Client: What is the target, and where does the binder sit?

Consultant: It is a eukaryotic proteasome beta subunit. The site is mostly helical, with an aromatic patch flanked by charged residues and hydrophobic loops.

Client: The target sequence is: MESVFGLVGNGFVIVAADTSAVHSILVHKSNEDKIMVLDSHKLVAASGEPGDRVQFTEYIQKNVALYQFRNGIPLTTAAAANFTRGELATALRKNPYSVNVLLAGYDKETGPSLYYIDYIATLHKVEKGAFGYGSYFSLAMMDRHYHSGMTEEEAIDLVDKCILEIRSRLVVAPPNFVIKIVDKNGAREVAWRESIKDGVSVPSA

The starting design, an 83-residue minibinder, is: PPHLTKRERIAAQIAALMREFEAELAPLAAKPARIRAAGRYDDPAESDDDGDDPELMSYDQLIDRMGELLKRLGRRILAVLAQ

Predicted complex (target, then binder):
Amino acid sequence: MESVFGLVGNGFVIVAADTSAVHSILVHKSNEDKIMVLDSHKLVAASGEPGDRVQFTEYIQKNVALYQFRNGIPLTTAAAANFTRGELATALRKNPYSVNVLLAGYDKETGPSLYYIDYIATLHKVEKGAFGYGSYFSLAMMDRHYHSGMTEEEAIDLVDKCILEIRSRLVVAPPNFVIKIVDKNGAREVAWRESIKDGVSVPSA
Amino acid sequence: PPHLTKRERIAAQIAALMREFEAELAPLAAKPARIRAAGRYDDPAESDDDGDDPELMSYDQLIDRMGELLKRLGRRILAVLAQ
């Protein structure tokens, strides 16, 4: 069972994703990073069929890089989101990708933005979004606690509350999460939240 | 059936559990999506205590009910895997 979610804060976007394979109902713990850096100021978090997810996100990353190489400037976040939607829409006519995407970015002119893009090429600009079976709980937690203008510390705390809620509800569900932020200084990794580890970095309620 | 391998039998049982779960989840998940779109999360006008009708349950009751379904699914999957 998969969980991908994100929210827009004051000057940044934060995104979290579980690190396990969608079809791993059998005991298999993976540290798969589902949050790809598209360019210095864009993140894409993808959920869905593992092969499609990797193939599609790599395809988007290559095209974003090619645009920047050819034009000397990066795509805006909105343009990258519309390109991503267009590629999912095109695939629907041939061999659909079973992939849902949260695309997060920071643009100098417009600030932080988050785009919800599902496998049937629905596109929404959102303040908070989620995919997977964990979405019912992460969205509920965000619905209750989210406010405009959240600080980075508040947002990380809310993300940790979402992770704990998901773990309490999804017994067979993903135990580990990766968390990344994009702001005016670019994309960066915040943390890995591991629930079962020989080490010490396990999130607690 | 004895003509299926153990692996195939387990996969079929899990697939059946997933279909049952999705059928139970769908009516519970529809109303929270509408409440989120409307922005009225704690509107007591829709919260009566009818218990079993999702359209009459509060946002928090629906979330808790979905959580109970997922816990039950997880226990049933573990029981299938343990056979």

How are its variants judged?

Consultant: Each is compared with the baseline, the best design so far. All structures and outcomes here come from computation, and none from measurement.

Client: The first round is Y59D. Tyr59, on the binder's second helix, rests against target Ala140 and Asp143 and hydrogen-bonds to the latter.

Consultant: The variant scores far below the baseline, with no reliable binding pose. Aspartate probably sacrifices the ring's packing while bringing a negative charge up to target Asp143.

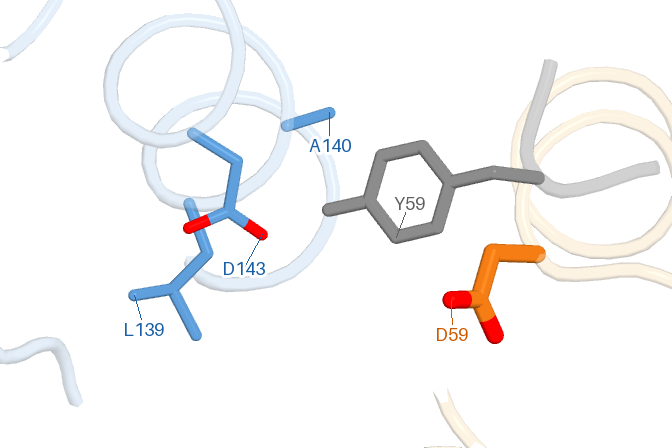
Y59D, with the old side chain in gray, the new one in orange, and target Leu139, Ala140 and Asp143 in blue. The close-ups each come from a single predicted structure, whose polar contacts are dashed; some don't hold up in repeat predictions, and the text doesn't count them.

Client: What about I63W? Ile63, a turn along that helix, touches target Phe137 and Ala140.

Consultant: It is expected to be a much weaker binder, and its placement is uncertain. Tryptophan is likely too bulky for a spot where the helices meet closely.

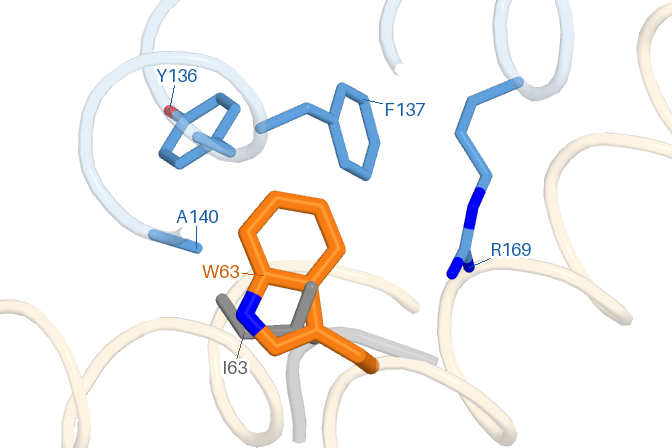
I63W laid onto the earlier pose, with target Tyr136, Phe137, Ala140 and Arg169.

Client: A29G changes an alanine in the binder's first helix that lies against target Tyr136.

Consultant: That swap is expected to reduce affinity sharply, and no dependable complex emerges. Glycine removes the contacting methyl group and tends to loosen helices, and either effect could matter.

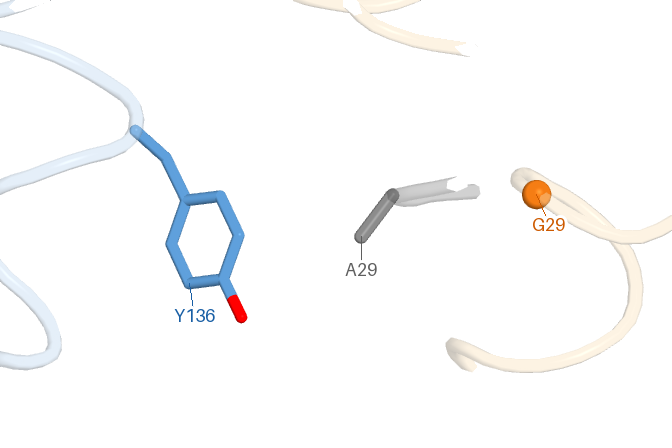
A29G superimposed on the earlier pose, beside target Tyr136.

Client: And R36F? Arg36, also in the first helix, touches target Leu139 and forms a salt bridge with Asp143.

Consultant: It underperforms badly in silico, without a well-defined pose. Phenylalanine cannot pair with the target's aspartate, which is the likely cost.

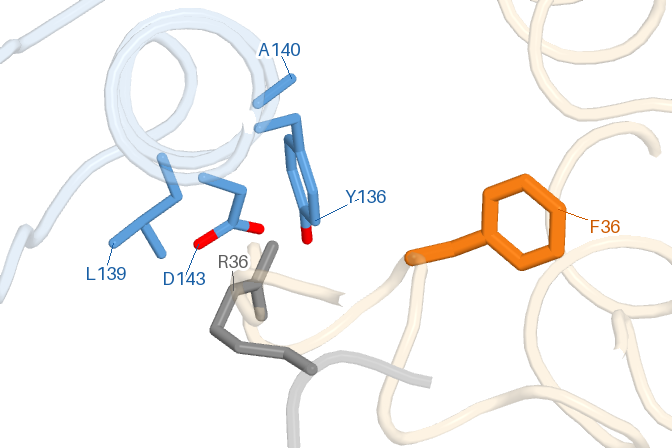
R36F laid onto the earlier pose, with target Tyr136, Leu139, Ala140 and Asp143.

Client: How does I77Y fare? Ile77, in the binder's second helix, meets target loop residues Ile25 and Val172.

Consultant: It scores far below the baseline and cannot be placed with confidence. A large ring with a polar tip may fit poorly against these aliphatic side chains.

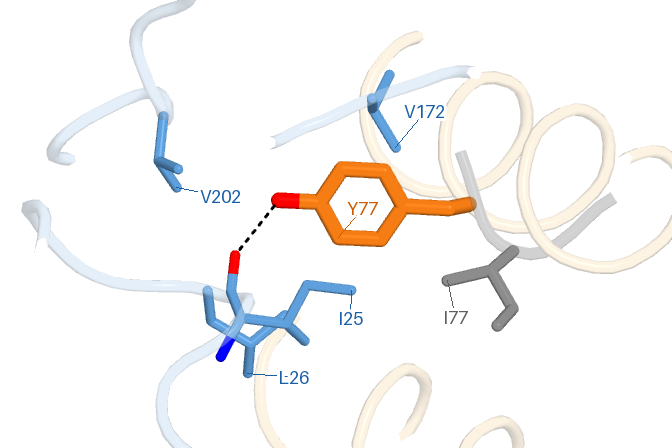
I77Y with target Ile25, Leu26, Val172 and Val202.

Client: Next is D64N. Asp64, on the same helix, makes a salt bridge with target Arg169.

Consultant: The two designs score about level, so the swap is not kept. Asn64 hydrogen-bonds to the same arginine, suggesting that a neutral polar partner can serve here.

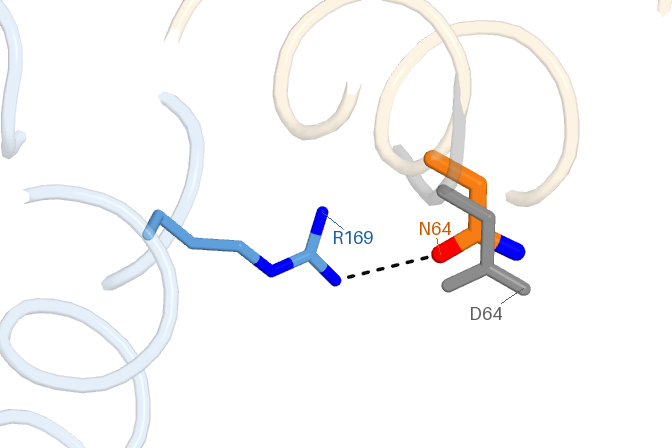
D64N beside target Arg169.

Client: L78H replaces a leucine near the end of that helix, in contact with target Val172.

Consultant: This is expected to be a weaker binder, and its pose is unresolved. Histidine is more polar and presumably a poorer match for valine.

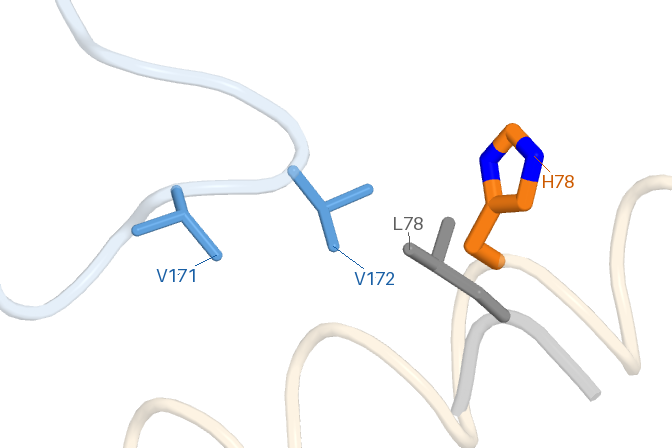
L78H with target Val171 and Val172.

Client: What of L70F? Leu70, midway along the binder's second helix, touches target Met1, Phe137, Arg169 and Leu170.

Consultant: It outperforms the starting design in silico and becomes the baseline. Phe70 keeps target Met1, Phe137 and Leu170, gives up Arg169, and reaches Tyr133 and Tyr136. The broader ring seems to fill the aromatic patch more fully.

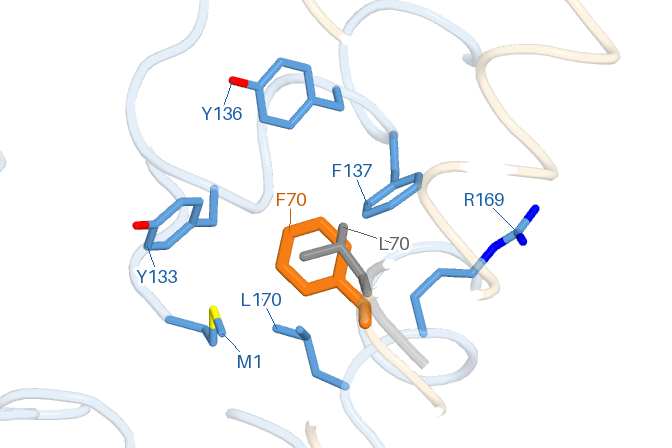
L70F among target Met1, Tyr133, Tyr136, Phe137, Arg169 and Leu170.

Client: Then comes I63F, at the binder isoleucine that sits against target Phe137 and Ala140.

Consultant: The swap is expected to reduce affinity greatly, and it leaves no trustworthy pose. Both aromatic replacements at 63 fare poorly, so space there is probably tight.

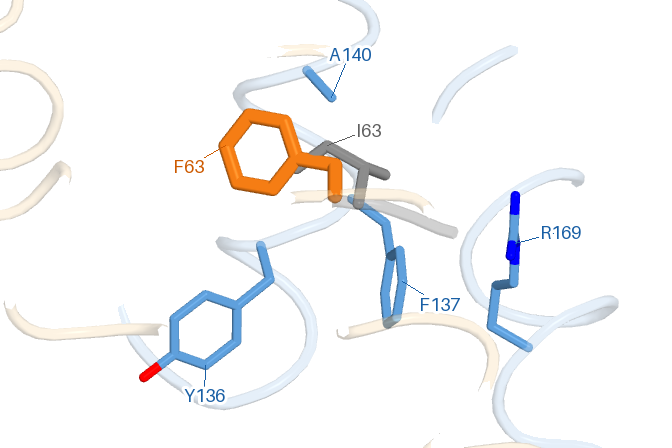
I63F with target Tyr136, Phe137, Ala140 and Arg169.

Client: R36F returns, now alongside Phe70. In this baseline, binder Arg36 lies against target Leu139 and Asp143 and forms the salt bridge.

Consultant: It scores below the baseline. Phe36 only grazes target Tyr136 and Leu139, apparently too little to repay the lost charge pair.

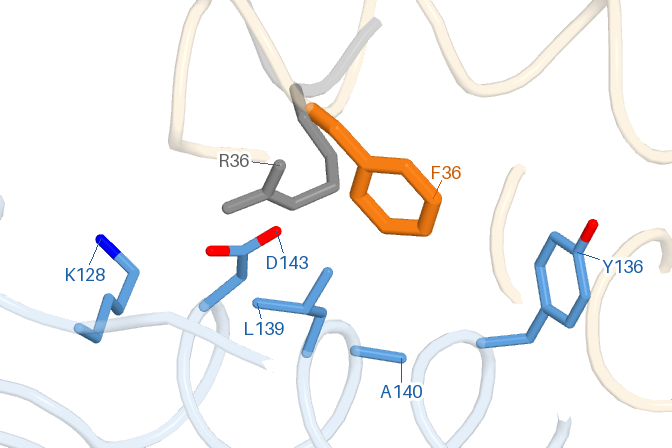
R36F with target Lys128, Tyr136, Leu139, Ala140 and Asp143.

Client: Y41I is in the binder's loop. Tyr41 touches target Asp143 and has a backbone hydrogen bond to Arg144.

Consultant: This swap is expected to enhance affinity, and it joins L70F in the baseline. Ile41 retains both interactions and also nestles against target Arg144. A compact hydrophobic group may fit better along the arginine's carbon chain.

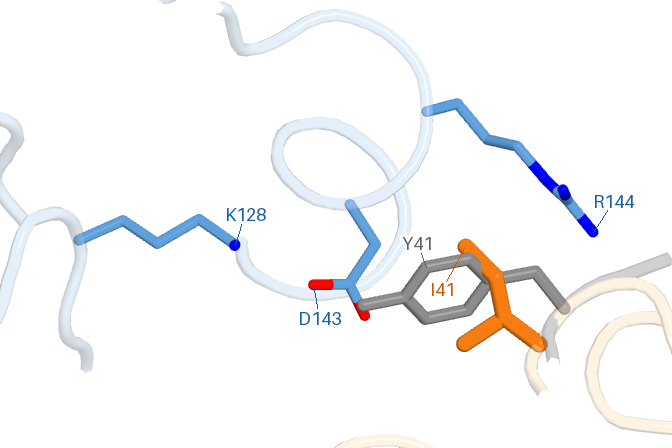
Y41I with target Lys128, Asp143 and Arg144.

Client: How about Y59L? Binder Tyr59 still contacts target Ala140 and Asp143, with its hydrogen bond intact.

Consultant: In silico, it underperforms by a wide margin. Leu59 finds no lasting contact, binder Arg36 stops packing against target Leu139 and Asp143, and binder Ile41 loses its backbone bond to target Arg144. Since neither leucine nor aspartate substitutes, tyrosine's reach and hydroxyl may brace this whole region.

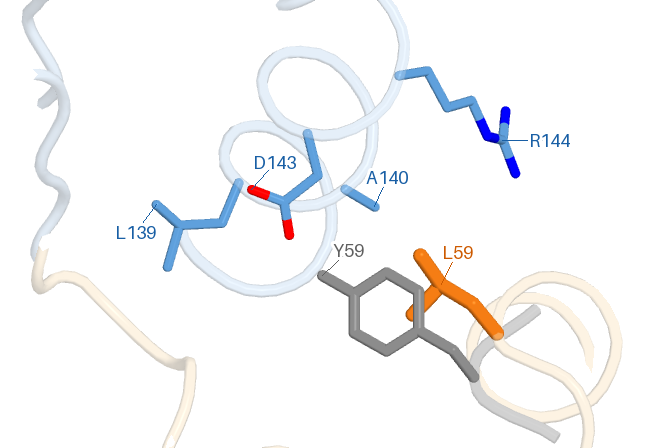
Y59L with target Leu139, Ala140, Asp143 and Arg144.

Client: And R36E, at the binder arginine that touches target Leu139 and pairs with Asp143?

Consultant: That variant is expected to be a far weaker binder. Glu36 has no stable partner, and binder Ile41 loses its hold on target Asp143 and Arg144, although binder Met66 picks up target Phe137. Repulsion from Asp143 is plausible, and together with R36F this suggests that the position needs its positive charge.

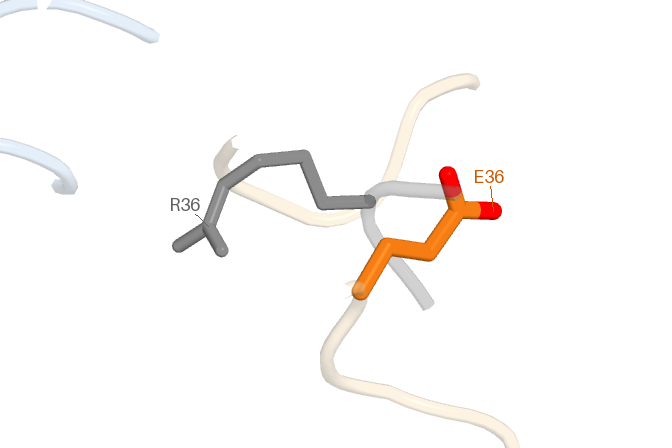
R36E, with the earlier binder laid onto the new pose.

Client: I41R revisits the loop, where binder Ile41 lies against target Asp143 and Arg144 and keeps its backbone bond to the latter.

Consultant: It scores below the baseline. Arg41 still touches target Asp143 but sits near the positive Lys128, and neighbouring binder Asp42 loses a salt bridge to target Arg144. Like charges probably unsettle the loop.

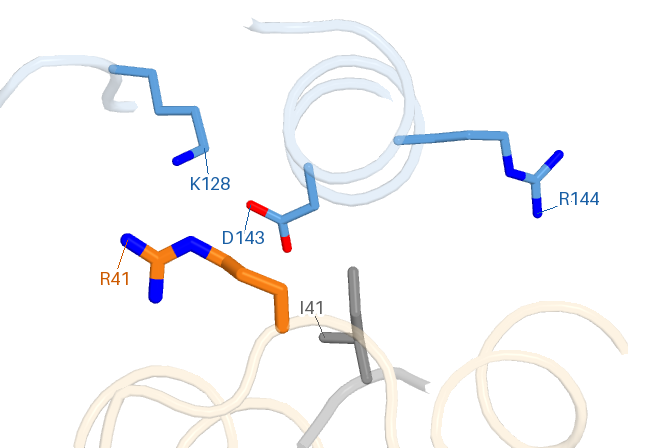
I41R with target Lys128, Asp143 and Arg144.

Client: What happens with P32L? Pro32, in the binder's first helix, has no consistent contact with the target.

Consultant: It scores above the baseline and is kept. Leu32 merely brushes target Tyr136. Elsewhere, binder Glu22 gains packing against target Tyr133, as does binder Met66 against Phe137, while binder Arg36 loses packing against target Asp143 and comes near Lys128. These mixed changes do not clearly explain the gain, though removing a proline may steady the helix.

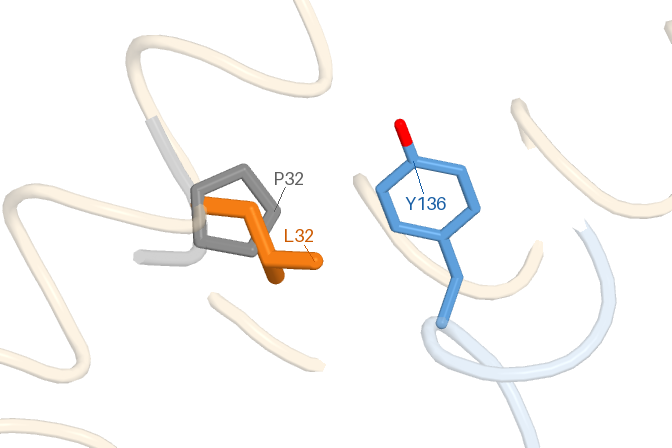
P32L beside target Tyr136.

Client: Which design ranks highest overall?

Consultant: The one carrying P32L/Y41I/L70F. It has a confidently predicted interface and is expected to be a much stronger binder than the start. Its sequence is: PPHLTKRERIAAQIAALMREFEAELAPLAAKLARIRAAGRIDDPAESDDDGDDPELMSYDQLIDRMGELFKRLGRRILAVLAQ

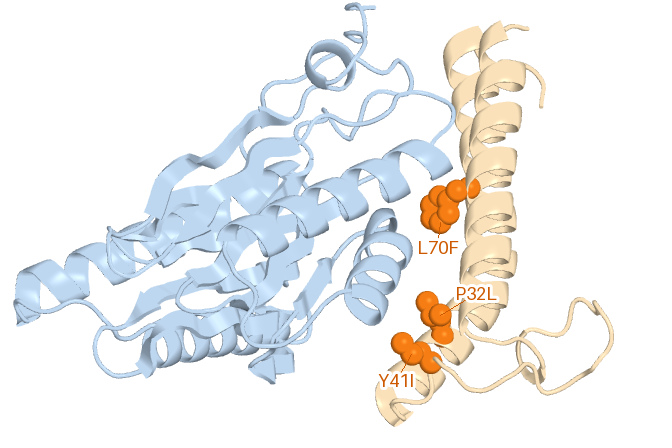
The final complex, with the target in pale blue, the binder in pale orange, and the side chains changed by P32L/Y41I/L70F as orange spheres.

Client: So what does this target want from a binder?

Consultant: The predictions favor closely fitted hydrophobic cover over target Tyr133, Tyr136 and Phe137. On the binder, that means phenylalanine at 70, isoleucine at 63 and alanine at 29, accompanied by Met18, Phe21, Leu25 and Met66, which are not varied here. Leucine is preferred to proline at 32.

Around target Asp143 and Arg144, they favor binder Arg36 for its salt bridge, Tyr59 for packing and a hydrogen bond, and a compact hydrophobic residue such as isoleucine at 41. Binder Asp42 and Asp60 pair with target Arg144, while either aspartate or asparagine at 64 suits target Arg169. Toward the target's hydrophobic loops, aliphatic Ile77 and Leu78 are the binder's better options.

They disfavor aromatic rings at binder positions 36, 63 and 77, acidic residues at 36 and 59, leucine at 59, arginine at 41, glycine at 29 and histidine at 78.